Researcher: A lone tyrosine, on a strand beside a helix, is the only aromatic residue in this site on prefoldin subunit beta.

The target sequence is: MAENIQQQIMEFEKNRNQLLGISAQKQQLQVQSQTLKITLEELDKTTEKQVYKATGNILILADTDKVKKETKEKMESADLRLKTIVKQEESLVNKLNKLRSEIETAQKELMGNQVIQADDGEKKAKK

The starting 64-residue minibinder is: SVEFVHFLGGKDGEPDGKTPREVAREILAFRRNNPNVREVEFIAPSEEDAEEILRLLQELRAQQ

A model of the two together, with the target as the first chain:
């Protein structure tokens, strides 16, 4: 009985830690998707046929249309990954809620048994 | 991990664009909030804008 509750608490803690990691990944994907969307919107406004891509101090001249296509593909990929991570987050939240309810029920049953035993003893002592 | 973030600076400070300094600040803020990012990519409309953003990144990073 007490050992089962401790196992449930350990599982709760493990899944809570996993949820923290998943939530951080979700935030990173949200930021990535947002910045890619903004970049694509700016690329759609520009009249320049070529733009400069900068990565680690290296400048590369690139065709605007090619960069638009690459940016859109990266955005779509990030959005797909975001969909998956949201489902994983929801699954973990549901699992944590279920574990919490199971732990609370087990604790209430222990408290309920203690109260019932005490009340029965008092009734027998009274005439 | 997230390895790329795209920022586009506006030409000549157009109302819809960002200045090189604003872009540099955003890149540094992004890296600060996302320490697992190894590489940031940005897009600029001209070589002059790209070089200015790179210069500002070095300058602002040194102030940390």
């Amino acid at each position: 009985m007490a050992e089962n509750i401790q196992q449930q608490i350990m599982e709760f803690e493990k899944n809570r830690n996993q949820l923290l990691g998943i939530s951080a990944q979700k935030q990173q994907l949200q930021v990535q998707s947002q910045t890619l969307k903004i970049t694509l919107e700016e690329l759609d406004k520009t009249t320049e046929k070529q733009v400069y891509k900068a990565t680690g101090n290296i400048l590369i001249l690139a065709d605007t249309d090619k960069v638009k296509k690459e940016t859109k593909e990266k955005m779509e990929s990030a959005d797909l990954r975001l969909k998956t991570i949201v489902k994983q987050e929801e699954s973990l939240v549901n699992k944590l809620n279920k574990l919490r309810s199971e732990i609370e029920t087990a604790q209430k049953e222990l408290m309920g048994n203690q109260v019932i035993q005490a009340d029965d003893g008092e009734k027998k002592a009274k005439k | 991990s997230v390895e790329f973030v795209h920022f586009l600076g506006g030409k000549d400070g157009e109302p819809d664009g960002k200045t090189p300094r604003e872009v540099a600040r955003e890149i540094l803020a992004f890296r600060r909030n996302n320490p697992n990012v190894r590489e940031v990519e940005f897009i600029a409309p001209s070589e002059e804008d790209a070089e200015e953003i790179l210069r500002l990144l070095q300058e602002l990073r040194a102030q940390q």

How do they meet?

Modeller: The binder's second strand pairs with the target's strand at Tyr52 and Ala54, while its first strand lies along the target's helix from Thr35 to Leu43. Every structure and outcome here is predicted, with no binding measurements behind it. Mutations always refer to the binder, and the template is the best design so far.

Researcher: What do Leu8→Pro, Ile43→Val and Glu47→Pro do?

Modeller: The variant ranks far lower, with no reliable pose. In the template, Leu8 rests on the target's Glu42 and Leu43, Ile43 on Val51, Lys53 and Val67, and Glu47 on Tyr52. Proline removes a backbone hydrogen-bond donor and valine shortens a packed side chain, so several causes are plausible.

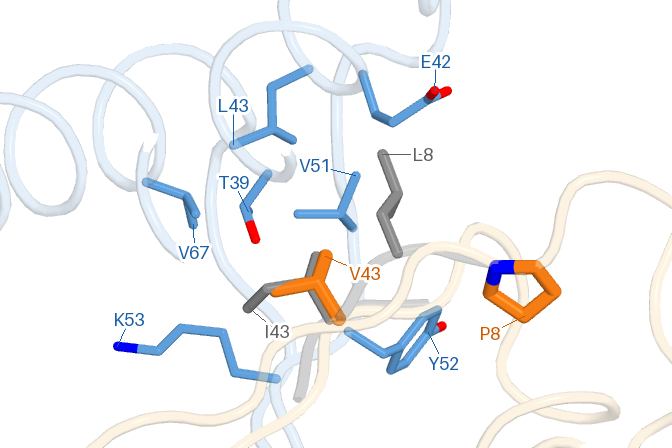
Ile43→Val and Leu8→Pro near the target's Leu43, Val51 and Val67, with old side chains gray, new ones orange and target residues blue. In every panel, a dashed line is a polar contact in that particular model; a bond that most other predictions lack is treated as absent in the text.

Researcher: And Val2→Thr, Glu41→Trp and Ala50→Leu?

Modeller: Predicted affinity decreases sharply, and the placement is uncertain. Tryptophan cannot reproduce Glu41's salt bridges to the target's Lys53 and Lys74, and leucine may crowd the spot where Ala50 meets its Leu59. Val2 only grazes the target to begin with.

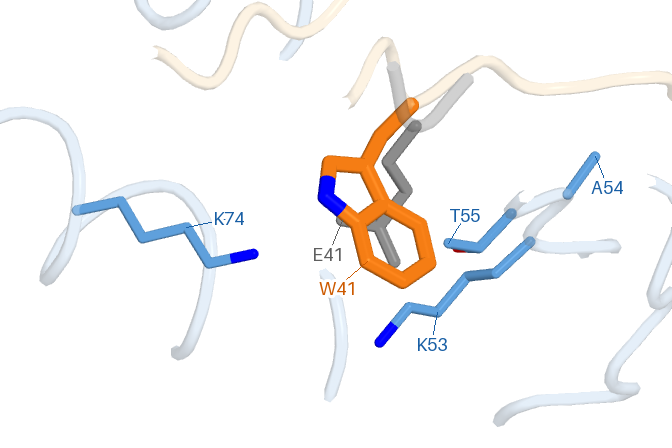
Glu41→Trp, overlaid on the earlier pose, near the target's Lys53, Thr55 and Lys74.

Researcher: What about Asn36→Gly in a loop and Leu54→Met in the second helix?

Modeller: The rank is essentially unchanged. Gly36 gives up a marginal contact with the target's Gln28. Met54 keeps leucine's contact with the target's Asn57 and reaches Ala54 too, while the binder's Glu41 loses its hydrogen bond to Thr55.

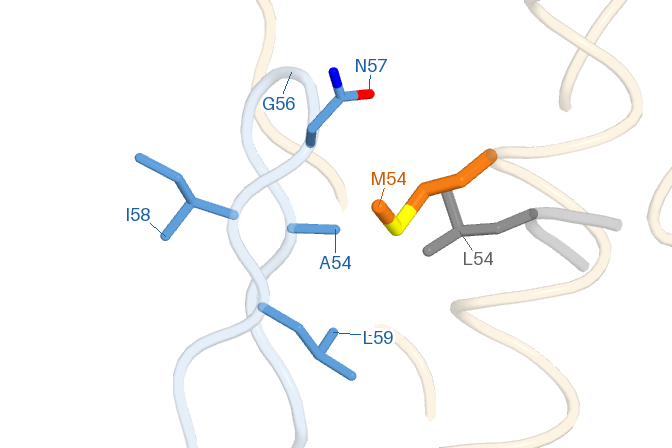
Leu54→Met beside the target's Ala54 and Asn57.

Researcher: How do Leu8→Tyr, Glu41→Lys and Ala44→Val fare?

Modeller: They come out far behind in the prediction, without a dependable pose. Lys41 would put a positive charge where glutamate pairs with two target lysines, so repulsion is a reasonable suspect. Extra bulk at position 8, or at position 44, whose backbone bonds to the target's Tyr52, could also contribute.

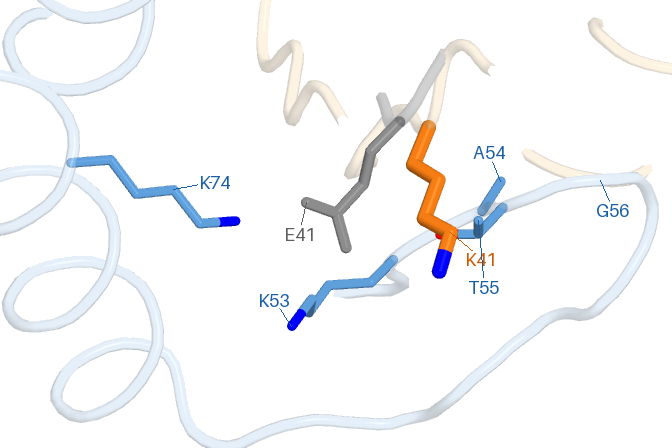
Glu41→Lys, superimposed on the earlier pose, near the target's Lys53 and Lys74.

Researcher: Suppose we take Leu8→Met, Phe30→Met and Glu39→Gln.

Modeller: Predicted affinity holds about level. Met8 covers the target's Glu42 and Leu43 as leucine does, and Gln39 still lies against Thr55, suggesting that this contact needs no charge. Met30, in the first helix, only skims the target's Val31, where phenylalanine packs.

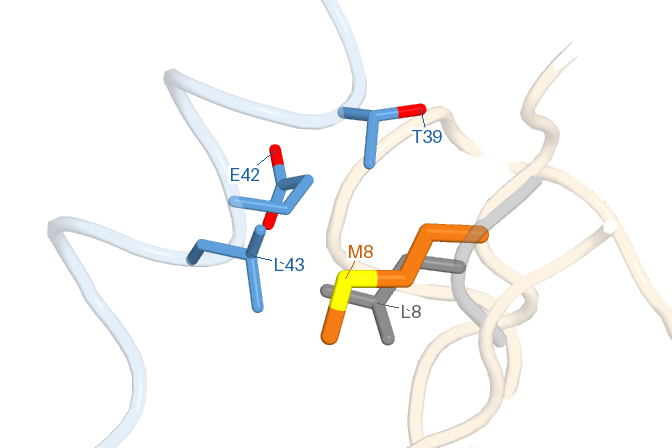
Leu8→Met beside the target's Glu42 and Leu43.

Researcher: What happens with Phe42→Asn and Ile43→Phe, both in the second strand?

Modeller: The modelled interface deteriorates severely, and no pose is trustworthy. Phe42 both packs against the target's Ala54 and pairs with its backbone. Asparagine is polar and less suited to strands, while a ring at position 43 may not fit against the target's Val51 and Val67.

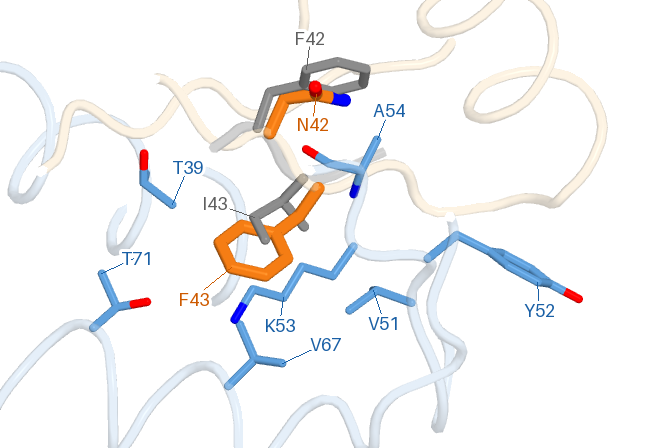
Ile43→Phe and Phe42→Asn near the target's Val51, Ala54 and Val67.

Researcher: And Asn34→Glu with Leu54→Met?

Modeller: This variant ranks alongside the template. Asn34's packing against the target's Gln28 becomes a light brush with Gln27 and Gln28, and Met54 stays on Asn57. The binder's Glu41 again loses its bond to Thr55, at little apparent cost.

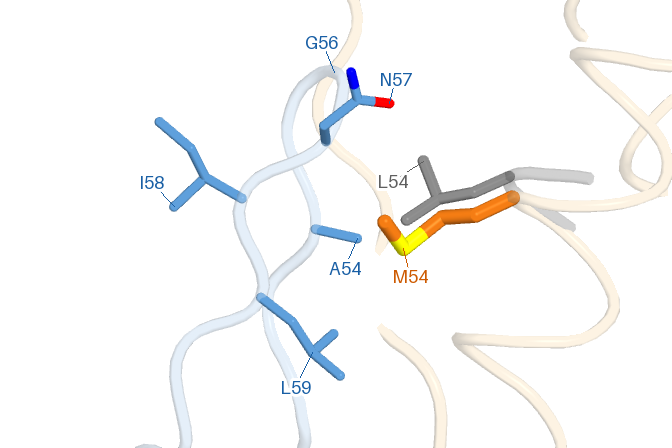
Leu54→Met near the target's Asn57 and Leu59.

Researcher: What comes of two loop mutations, Asp16→Arg and Pro45→Glu?

Modeller: The modelled interface improves, and this becomes the template. Pro45 hardly reaches the target, whereas Glu45 hydrogen-bonds to its Thr46 and packs against Thr46 and Glu48. Arg16 makes only glancing contact, though it removes a negative charge near the target's Glu42. The first strand also resettles, bringing the binder's Phe7 onto Glu42 and Leu43. Either mutation could be responsible.

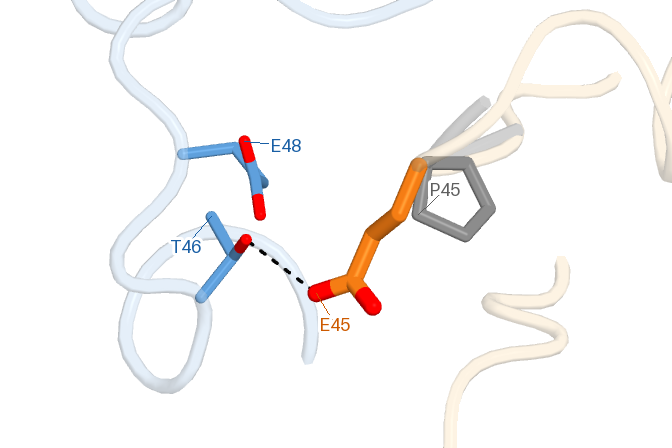
Pro45→Glu beside the target's Thr46 and Glu48.

Researcher: On that template, what do Glu41→Gln, Ala44→Pro and Leu54→Val give?

Modeller: A much lower rank and no credible pose. Gln41 lacks the charge for the lysine salt bridges, and Pro44 lacks the amide hydrogen used in pairing with the target's Tyr52. Leu54 is only lightly engaged here, so the strand mutations seem likelier causes.

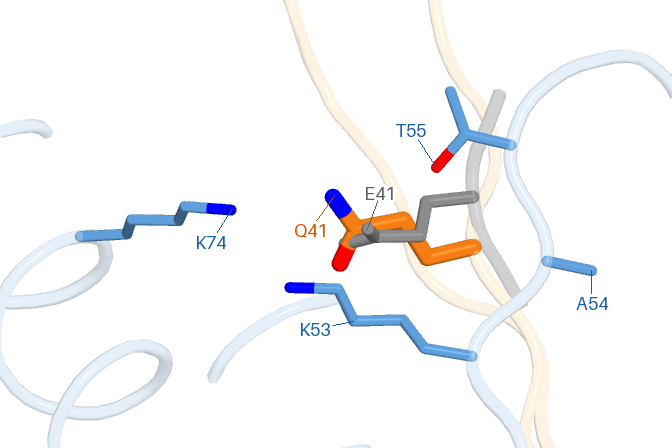
Glu41→Gln, placed on the earlier pose, near the target's Lys53 and Lys74.

Researcher: How about Phe30→Leu, Asn36→Gly and Glu47→Lys?

Modeller: Predicted affinity increases, so all three are carried forward. Leu30 keeps the contact with the target's Val31, Lys47 lies on Tyr52 as glutamate does, and Gly36 just brushes Gln28. These contacts explain little, but the binder's Glu3 gains a backbone hydrogen bond to the target's Gln32, and its Phe4 packs there too.

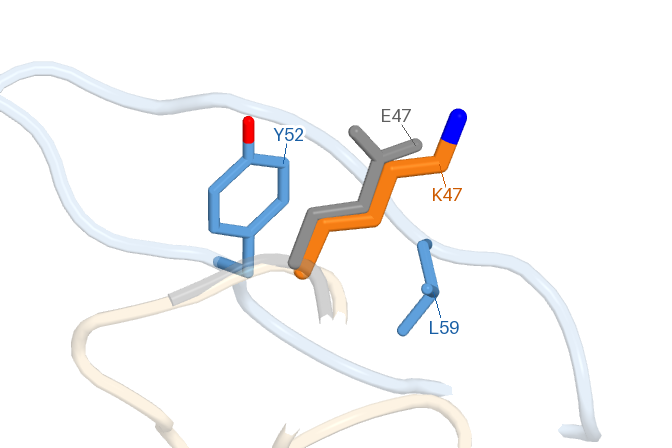
Glu47→Lys beside the target's Tyr52 and Leu59.

Researcher: What follows from Phe7→His, Glu41→Ile and Leu54→Ser?

Modeller: The variant falls far behind in the prediction, and the binder shifts. His7 loses phenylalanine's hold on the target's Thr39, Glu42 and Leu43. Ile41 sits on Val51 and Val67 instead of pairing with Lys74, and Ser54 keeps Leu59 but loses Asn57. The backbone bonds to the target's Tyr52 and Ala54 disappear, and new ones from the binder's Arg31 evidently do not compensate.

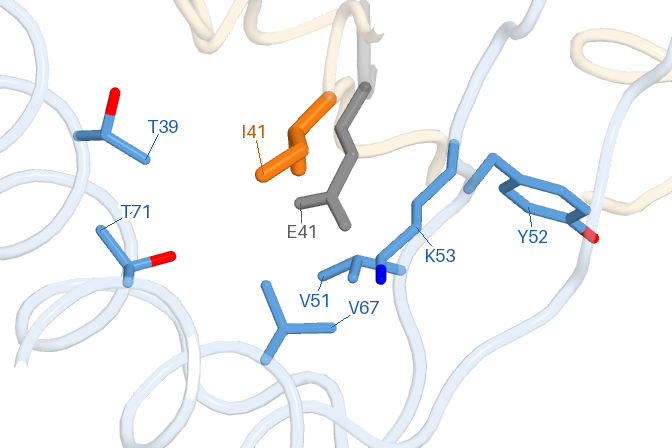
Glu41→Ile, with the old binder laid onto the new pose, near the target's Val51 and Val67.

Researcher: And Phe42→Met with Leu54→Phe?

Modeller: The modelled interface deteriorates markedly. Met42 retains both backbone pairing and packing with the target's Ala54. Phe54 trades the target's Leu59 for Ala54 and Gly56, and the binder's Glu41 loses its bond to Thr55. These modest changes do not account for so large a drop.

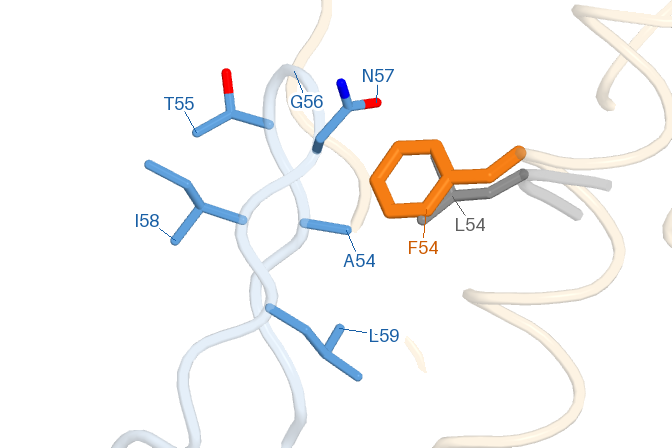
Leu54→Phe near the target's Ala54, Gly56 and Asn57.

Researcher: Where do Leu30→Glu, Glu39→Phe and Phe42→Leu land?

Modeller: They rank lower than the template. Glu30 leaves the target's Val31, plausibly because a charged group suits that nonpolar neighbour poorly. Phe39 packs against the target's Thr55 while the binder's Glu41 loses contact with it. Leu42 preserves both interactions with Ala54.

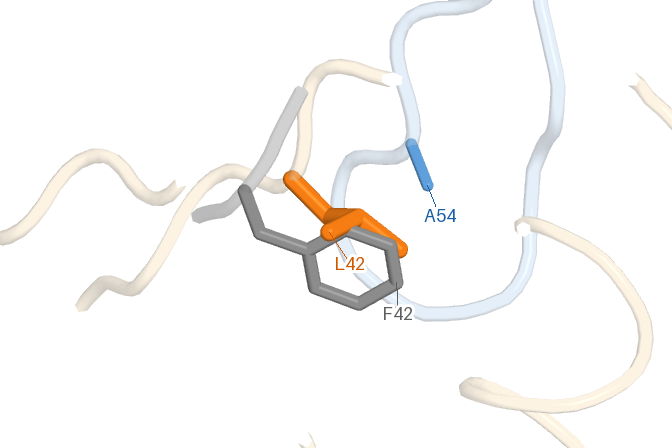
Phe42→Leu beside the target's Ala54.

Researcher: What is the result of Val5→Thr, Asn33→Asp and Phe42→Ile?

Modeller: The variant comes out ahead in the prediction and becomes the template. Thr5 keeps valine's contacts with the target's Leu36 and Thr39 and adds a hydrogen bond, involving backbone, with Thr35. Ile42 stops packing against Ala54 but keeps the backbone pairing, perhaps helped by isoleucine's preference for strands. Asp33, like asparagine, scarcely meets the target's Gln27. No mutation can be credited alone.

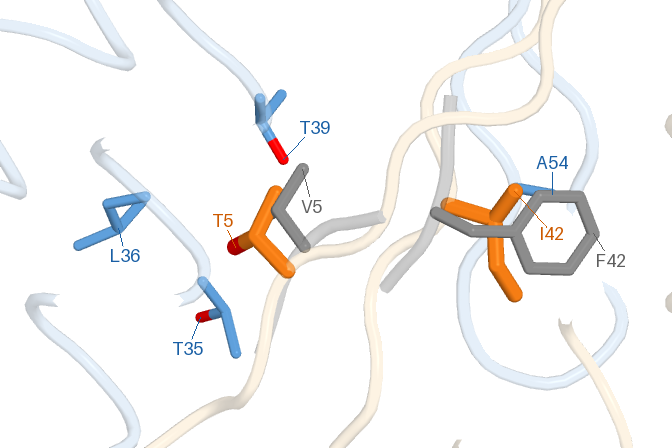
Val5→Thr and Phe42→Ile with the target's Thr35, Leu36, Thr39 and Ala54.

Researcher: What about Phe7→Ile, Leu30→Val and Ile42→Met?

Modeller: Predicted affinity decreases steeply. Ile7 no longer reaches the target's Thr39, Val30 loses Val31, and the binder's Thr5 loses its bond with Thr35. The shorter side chains may loosen the grip on the target's helix. Met42 regains packing on Ala54, yet it appears for a second time in a large drop.

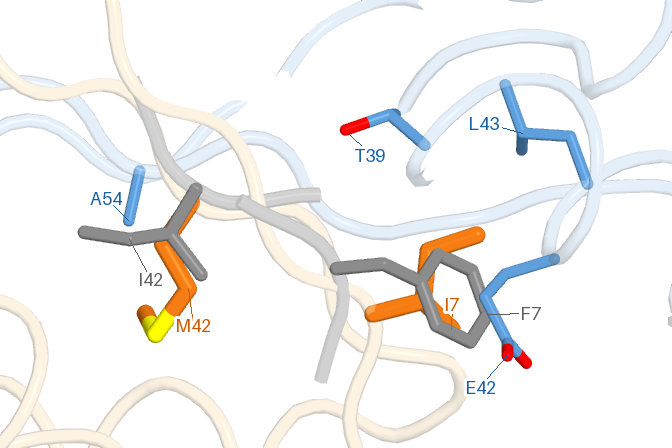
Phe7→Ile and Ile42→Met near the target's Thr39, Leu43 and Ala54.

Researcher: And His6→Thr with Lys47→Met?

Modeller: That pair ranks lower. Position 6 is peripheral with either side chain. Met47 stays on the target's Tyr52 but loses lysine's contact with Leu59, and the binder's Val37 comes off Gln28. Those losses may outweigh a new hydrogen bond from the binder's Glu39 to Thr55.

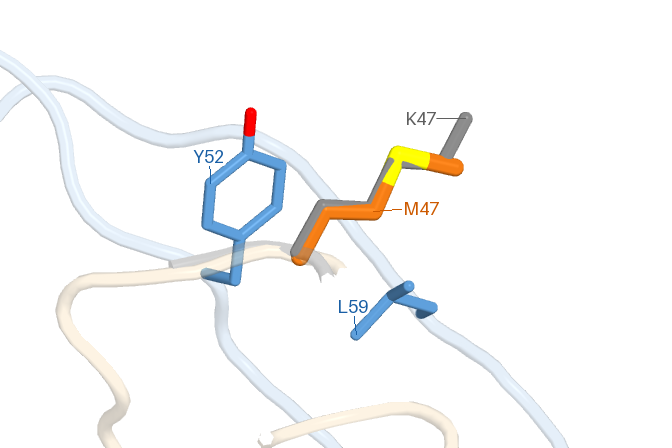
Lys47→Met beside the target's Tyr52 and Leu59.

Researcher: What do His6→Phe, Ser46→Ala and Leu54→Met do?

Modeller: The modelled interface is about as good as before. Phe6 settles on the target's Thr35, and Met54 adds contact with Asn57, but the binder's Ala50 loses Leu59. Position 46 only grazes the target's Tyr52 either way. The template stands.

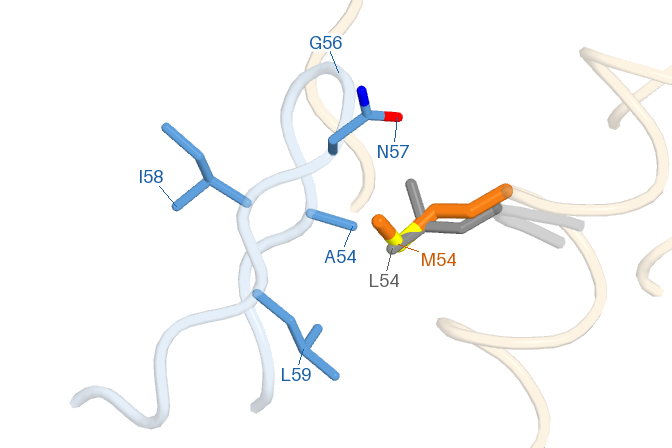
Leu54→Met with the target's Ala54, Asn57 and Leu59.

Researcher: Which design is best overall?

Modeller: The one carrying Val5→Thr, Asp16→Arg, Phe30→Leu, Asn33→Asp, Asn36→Gly, Phe42→Ile, Pro45→Glu and Glu47→Lys. It ranks far higher than the start, with a confidently predicted interface.

Its sequence is: SVEFTHFLGGKDGEPRGKTPREVAREILALRRDNPGVREVEIIAESKEDAEEILRLLQELRAQQ

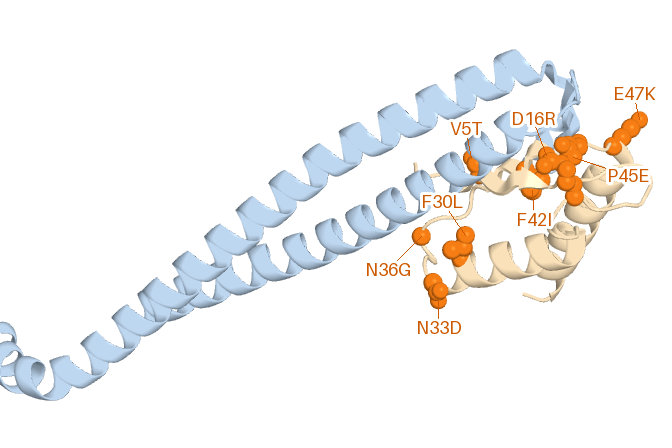
The final complex, with the target pale blue, the binder pale orange and side chains that differ from the start as orange spheres.

Researcher: So what does this target want from a binder?

Modeller: The predictions favor an intact strand pairing, from binder positions 42 and 44 to the target's Ala54 and Tyr52. Around it they favor strand-forming Ile42, small Ala44, Ile43 against the target's Val51 and Val67, and a negative charge at 41 facing Lys74. Every variant replacing Glu41 ranks far lower, though always with other mutations present.

Along the target's helix, the preferred binder has hydrogen-bonding Thr5, aromatic Phe7 over Thr39, Glu42 and Leu43, and nonpolar Leu30 reaching Val31. At the edges, its Arg16 forms a salt bridge with the target's Glu42, its Glu45 bonds to Thr46, and its Lys47 spans Tyr52 and Leu59. Leucine and methionine look interchangeable at binder position 54.

With the caution that mutations come in groups, the predictions argue against proline in the binder's strands, extra bulk at 43 or 44, methionine or asparagine at 42, smaller residues at 7, and a short or charged side chain at 30.